Side-chain replacements in a minibinder for the phosphocarrier protein HPr

Target sequence: MVEKNITIANPSGLHTRPAKRIVDVARAFASEITFIKEGRDGSAKNLLKLMKLGITLGNTITVRCEGEDESAALESISAALASLSE

Starting binder sequence: SRLRRRVRRIFERNLGRRVTRRQARRILRYLLRFVRDNEAGGGAAAVRRLRRRISRVLGNPHAEDLENAMNEAANEVAAYEAAQ

Structure prediction before any mutation:
């Protein structure tokens, strides 16, 4: 299991379009990928659960990856979050 | 369509009751709009609006069953849209 704290920098946070992009990236990996915010969590492979976390600009979340490709998953999700522009 | 039939089955399975073709068509239209929508505001608000709309189509079904159906169906529709 690997994890990292990431502060959300895009203006809209994880609204529909950014969330879809994260889901698409997450689905490429066999690992479980979990976003954790303030004691609540949701799978990064489930669009509605991810959006329900209410992740907005300036929030710090934990990205947790567990599985055979967990390091690659964490790296890809981190890069995808950093690349969000809207 | 194949996507509409899949959405219909998802809701029927989670609610334990029939969903009409008309209801499934309306639900699919809401899900497609949601996945394509370029809305302002937080993601949680968008999910609440979608839930209200689908709940009305289905006559205010049991909340947990609706939640489970919506989670599964939104993933299917989002995957469909990503393949376009």
């Amino acid at each position: 299991m690997v994890e990292k704290n990431i502060t959300i920098a895009n203006p809209s946070g994880l609204h529909t379009r950014p969330a879809k992009r994260i889901v698409d990236v997450a689905r490429a990996f066999a690992s479980e990928i979990t976003f954790i915010k303030e004691g609540r969590d949701g799978s990064a492979k489930n669009l509605l659960k991810l959006m329900k976390l209410g992740i907005t600009l300036g929030n710090t979340i934990t990205v947790r990856c567990e599985g055979e490709d967990e390091s690659a998953a964490l790296e890809s999700i981190s890069a995808a979050l950093a690349s969000l522009s809207e | 369509s194949r996507l509409r039939r899949r959405v219909r089955r998802i809701f029927e399975r989670n609610l334990g009751r029939r969903v009409t073709r008309r209801q499934a068509r309306r639900i699919l239209r809401y899900l497609l709009r949601f996945v394509r929508d370029n809305e302002a505001g937080g993601g949680a608000a968008a999910v609440r609006r979608l839930r209200r709309r689908i709940s009305r189509v289905l006559g205010n079904p049991h909340a947990e069953d609706l939640e489970n159906a919506m989670n599964e169906a939104a993933n299917e529709v989002a995957a469909y849209e990503a393949a376009q």

The site on HPr includes a helical patch formed by Leu48, Lys49, Met51 and Lys52. The binder meets it with Phe34 from helix 2, Val47 and Leu50 from helix 3, and Glu67, Met70, Asn71 and Ala74 from helix 4. Other contacts reach the target's His15, Arg17, Lys20 and Arg27.

Every structure here, and every gain, loss or tie in binding, is a computed estimate and not a measurement. Each variant is made from, and compared with, the best binder so far, called the incumbent.

My colleague expects V47I to bind more poorly than the incumbent. Do the predictions agree?

Result: Yes, predicted binding is weaker. The binder's Val47 rests against the target's Met51 and Lys52, and with isoleucine there is no reliable model of the complex. One extra carbon may be too much for this spot.

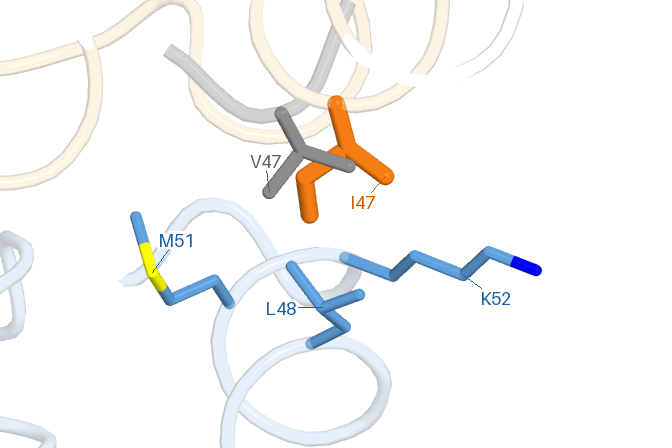
V47I by the target's Leu48, Met51 and Lys52, with the old side chain gray, the new one orange and target residues blue. In every panel, a dashed line is a polar contact in that particular model; the discussion ignores those that don't recur across predictions.

Is A46D likely to make the binder stickier?

Result: No, predicted binding is about the same, so the incumbent stays. Ala46 in helix 3 only grazes the target's Met51, and aspartate only grazes its His15. So marginal a position can apparently take a charge.

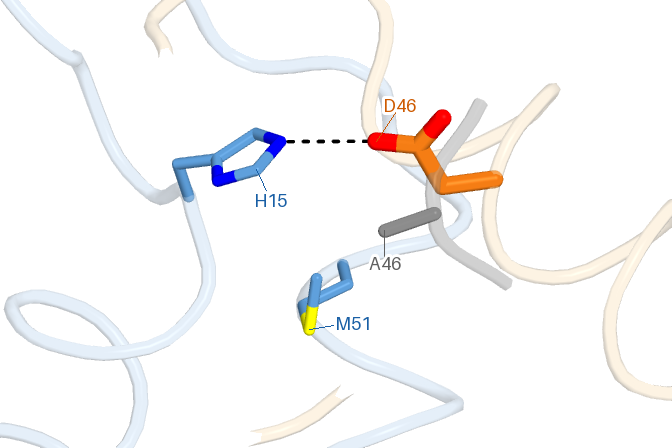
A46D near the target's His15 and Met51.

Would V47T+E67R+A74S bind less well than the incumbent?

Result: Yes, far less well by prediction, with no dependable bound arrangement. Hydroxyl groups arrive where Val47 and Ala74 lie against the target's Met51 and Leu48, and a positive charge replaces Glu67's salt bridge to the target's Lys52. Any of these could contribute.

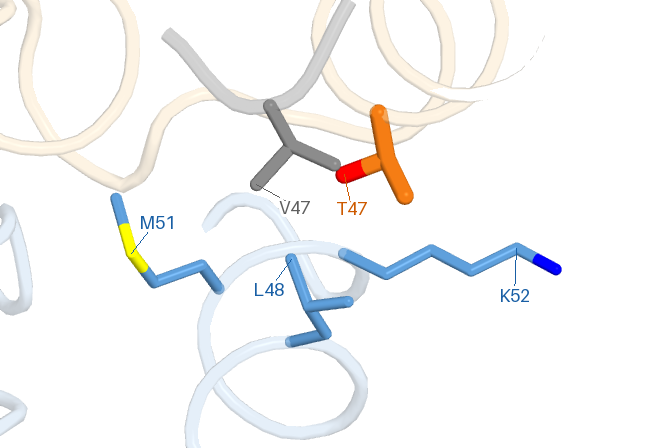
V47T with the target's Leu48, Met51 and Lys52.

Is my colleague justified in expecting poorer binding from E39D+V47F+E67Y?

Result: Yes, predicted binding is far poorer, and the binder cannot be placed with confidence. The variant shortens loop residue Glu39, whose backbone hydrogen-bonds to the target's His15, enlarges Val47 and removes Glu67's charge. Crowding at position 47 would fit the isoleucine result, but is not isolated here.

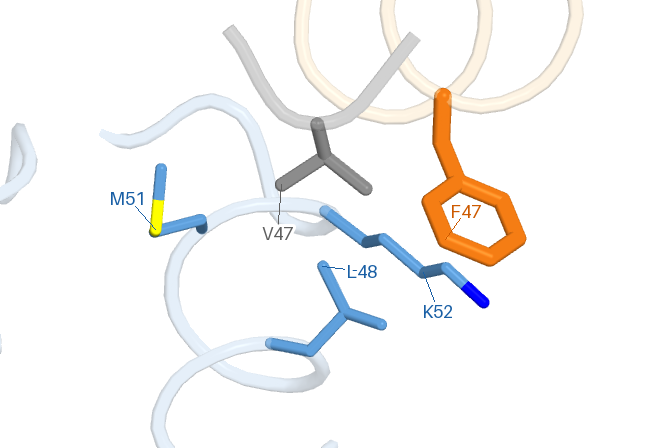
V47F with the target's Leu48, Met51 and Lys52.

Should G43D make the binder stickier?

Result: No, it is predicted to be less sticky. Gly43 in helix 3 lightly touches the target's Leu14, His15 and Met51. Aspartate lies against His15 and Met51 and hydrogen-bonds to the His15 backbone, but the binder loses Ala44's backbone hydrogen bond to Met51 and Val47's packing on it. The new contacts seem to displace more useful ones.

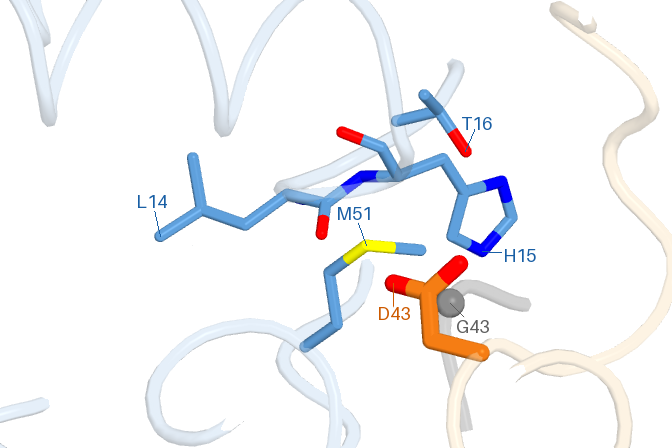
G43D beside the target's Leu14, His15, Thr16 and Met51.

Would G41A+E67Q+A79E bind less well?

Result: Yes, modelled binding is weaker. Loop position 41 still just brushes the target's His15. Gln67 gives up the salt bridge to the target's Lys52, while position 79, formerly grazing its Arg27, brings a negative charge near its Asp24. Either electrostatic change could be responsible.

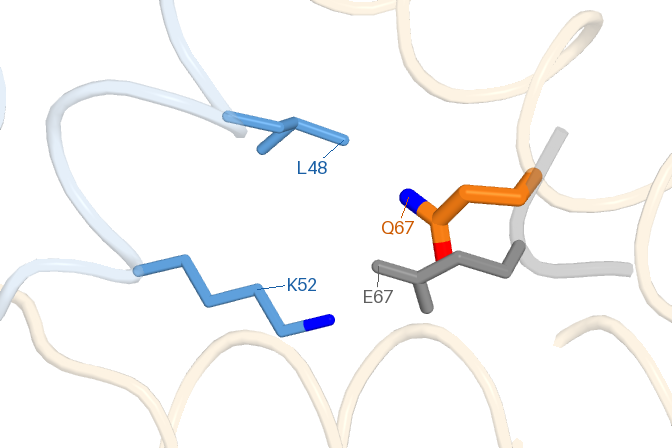
E67Q near the target's Leu48 and Lys52.

A colleague thinks A44K+L50F+A79Q binds more poorly than the incumbent. Is that the prediction?

Result: Yes, predicted binding drops, and no trustworthy complex emerges. Lysine adds a positive charge near the target's Arg40 and Lys52, phenylalanine adds bulk where Leu50 meets its Leu48, and glutamine alters a fringe position. Repulsion and crowding are plausible but cannot be separated.

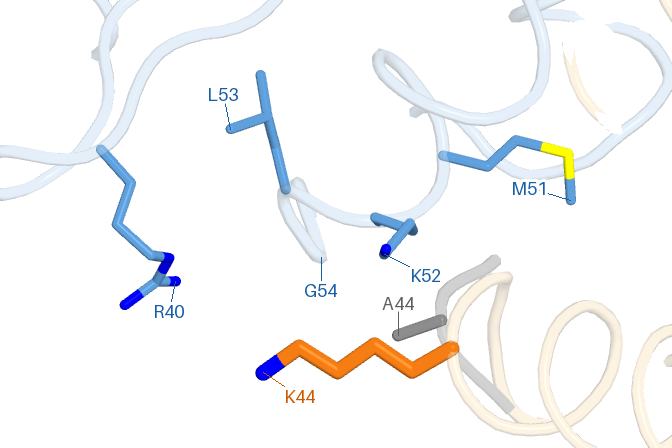
A44K among the target's Arg40, Met51, Lys52 and Gly54.

Is V47R+E67W+A78W likely to be stickier?

Result: No, it is predicted to be far less sticky, with no settled placement on HPr. Arginine puts a long, positive side chain by the target's Lys52, and Trp67 removes the salt bridge to that lysine. Ala78 in helix 4, which skims the target's Leu47, also becomes much larger. The individual costs are unknown.

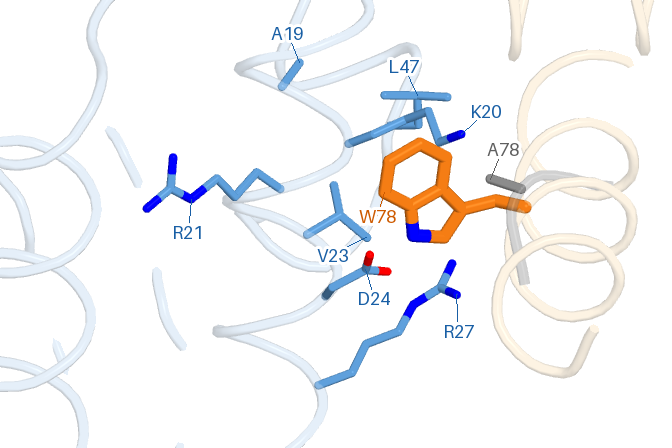
A78W laid onto the earlier design's pose, near the target's Lys20, Val23, Asp24, Arg27 and Leu47.

Would D37G bind less well than the incumbent?

Result: No, it is predicted to bind better and becomes the incumbent. Both residues at this loop position only graze the target's Thr16, and the binder's Glu39 loses its backbone hydrogen bond to the target's His15. The contacts do not explain the gain, though glycine may let the loop turn more easily.

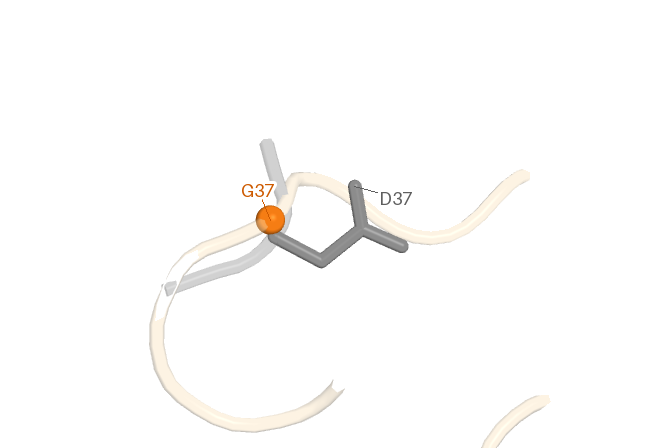
D37G, with no target residue close enough to be drawn.

My colleague suspects that R29D+Y30I+A44E weakens binding. What is your opinion?

Result: Predicted binding is stronger, and all three replacements join Gly37 in the incumbent. Positions 29 and 30 in helix 2 make no lasting target contact before or after. Glu44, like alanine, hydrogen-bonds backbone to backbone with the target's Met51 and rests on its Lys52. An acid may suit this positive neighborhood, but the contacts single out no cause.

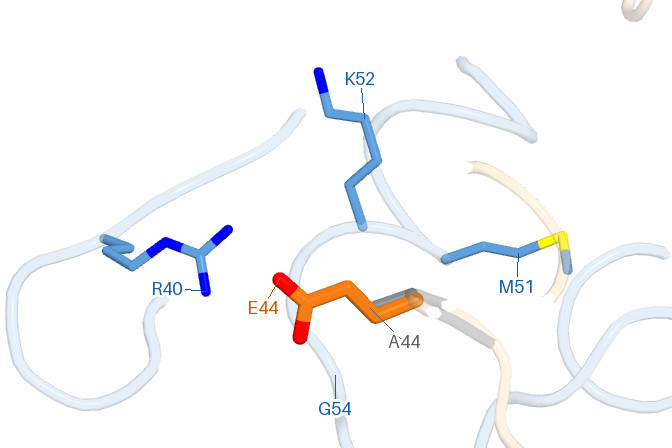
A44E among the target's Arg40, Met51, Lys52 and Gly54.

Is F34Y+E39S+E44T likely to make the binder stickier?

Result: No, predicted binding is far weaker, and the bound position is uncertain. Tyrosine adds a hydroxyl to a ring that lies on the target's nonpolar Leu48 and Met51. The other replacements remove acids near its His15 and Lys52. Burying the hydroxyl could be costly, as could losing the charges.

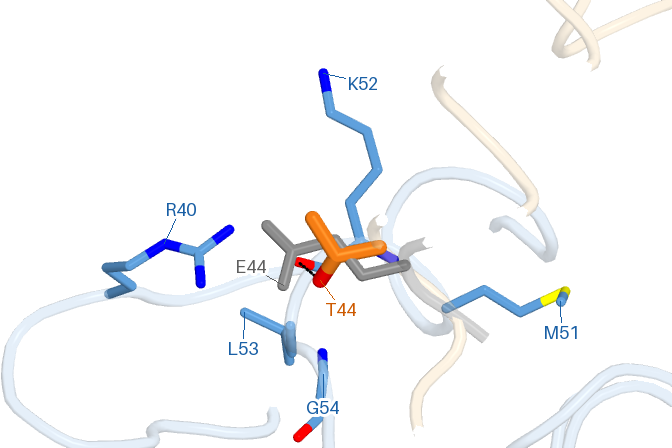
E44T among the target's Arg40, Met51, Lys52 and Gly54.

Would A79E bind less well than the incumbent?

Result: No, about as well by prediction, and it is not kept. Ala79 in helix 4 now has no consistent target contact, whereas glutamate forms a salt bridge with the target's Arg27. An exposed ion pair may gain little over contact with water. The tie hints that A79E was not the main cost in G41A+E67Q+A79E, though the incumbent has since changed.

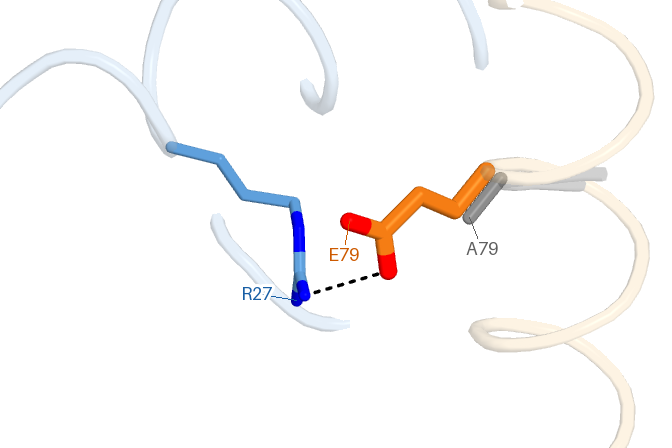
A79E with the target's Arg27.

Is it true, as my colleague thinks, that V47F+A78E+E81W binds more poorly?

Result: Yes, far more poorly in the prediction, which yields no reliable complex. Phenylalanine again replaces the compact Val47 against the target's Met51 and Lys52. Ala78 and Glu81, both lightly touching its Lys20, grow larger too, so position 47 is only a suspect.

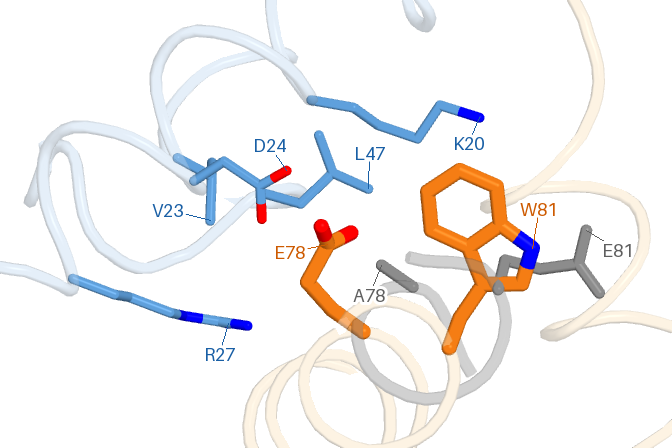
A78E and E81W near the target's Lys20, Val23, Asp24, Arg27 and Leu47.

Is F34H likely to be stickier?

Result: No, it is predicted to be far less sticky, with no convincing fit to HPr. Phe34 covers the target's Leu48 and Met51, and histidine offers a smaller, more polar ring. This lone replacement suggests that the patch needs a nonpolar partner, which also fits the tyrosine variant.

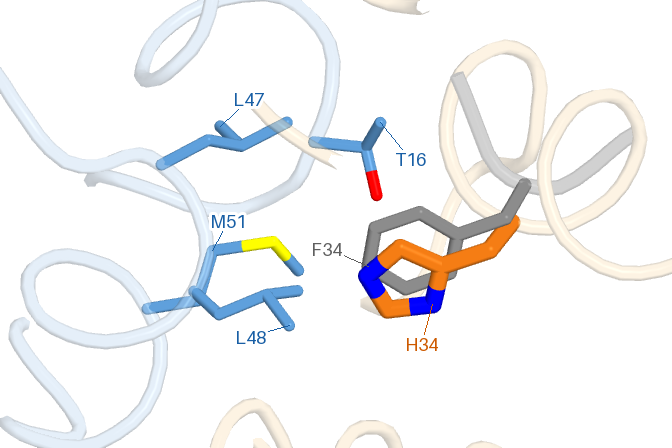
F34H by the target's Thr16, Leu47, Leu48 and Met51.

Would N71R bind less well than the incumbent?

Result: Yes, modelled binding is weaker. Arginine keeps Asn71's packing on the target's Asn46 and Lys49 and adds a hydrogen bond from its backbone to Asn46. It also brings a positive charge close to Lys49, and repulsion probably outweighs the added bond.

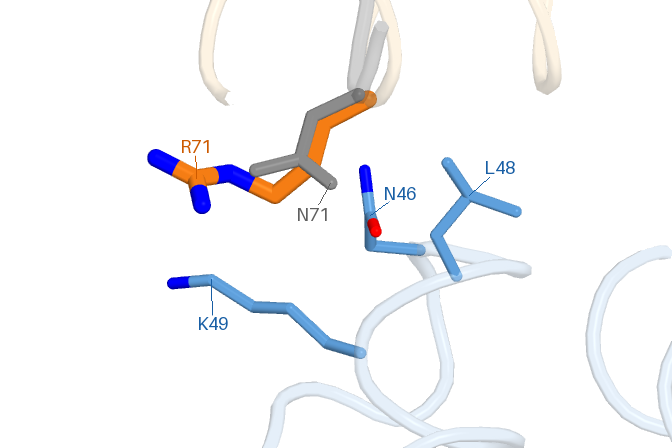
N71R beside the target's Asn46, Leu48 and Lys49.

My colleague expects L50Y to bind more poorly. Is that borne out?

Result: Yes, predicted binding is far poorer, and no dependable placement is found. Leu50 sits against the target's Leu48, where tyrosine is bulkier and more polar. Since the variant containing Phe50 also lost ground, an aromatic ring may fit badly here.

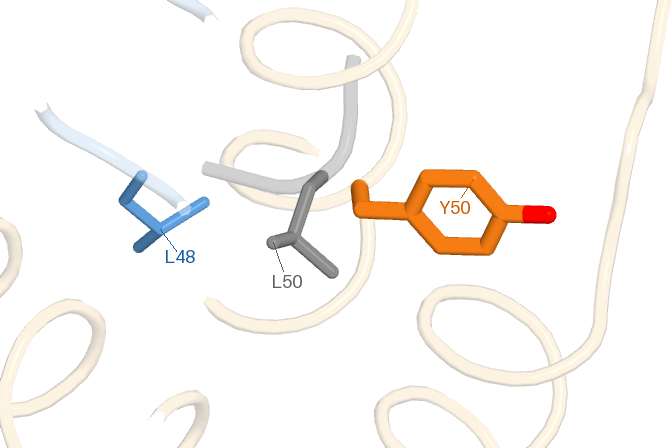
L50Y with the target's Leu48.

Is N71E likely to make the binder stickier?

Result: Yes, it is predicted to be stickier and is kept. Where asparagine rests on the target's Asn46 and Lys49, glutamate rests on Leu48 and Lys49, hydrogen-bonds through its backbone to Asn46 and forms a salt bridge with Lys52. Arginine makes that backbone bond too, so charge is the likelier explanation. The binder's Glu44 and Asn75 gain packing on the target's Gly54 and Asn46, respectively, although the binder's Arg51 comes near the like-charged Lys52.

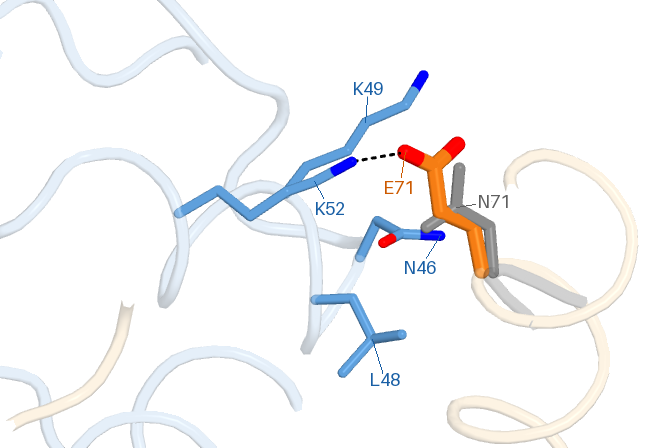
N71E beside the target's Asn46, Leu48, Lys49 and Lys52.

The best design overall is R29D+Y30I+D37G+A44E+N71E, predicted to bind far better than the start, with a confidently modelled interface.

Final binder sequence: SRLRRRVRRIFERNLGRRVTRRQARRILDILLRFVRGNEAGGGEAAVRRLRRRISRVLGNPHAEDLENAMEEAANEVAAYEAAQ

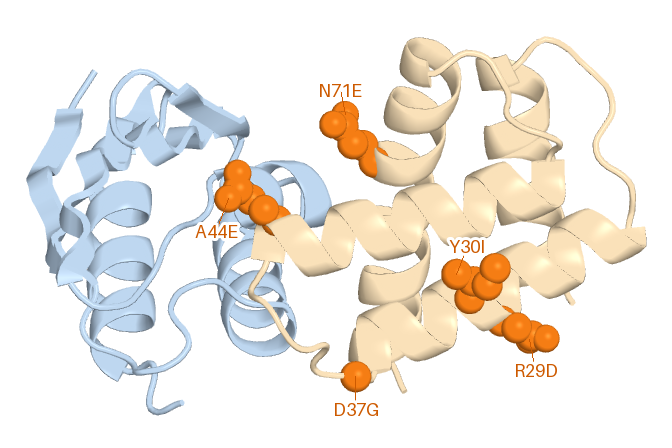
The final complex, with the target pale blue, the binder pale orange and side chains that differ from the start as orange spheres.

What does this target want from a binder?

The predictions favor a closely fitted nonpolar cover for the target's Leu48 and Met51, supplied by the binder's Phe34, Val47, Leu50, Met70 and Ala74. Single replacements argue against a polar ring at 34, even slightly more bulk at 47 and tyrosine at 50. Around that cover they favor acids: in the final model, the binder's Glu67 and Glu71 pair with the target's Lys52, and Glu44 with its Arg40. Of these, only position 71 is tested alone.

The binder's Val35, Asn38, Glu39 and Asn75 add contacts with the target's Lys20, Arg17, His15 and Arg27, respectively, but their individual worth is not established. The predictions prefer glycine to aspartate at binder positions 37 and 43, and disfavor positive charge facing the target's Lys49. They show no clear gain from peripheral acids at binder positions 46 and 79, even when a salt bridge forms.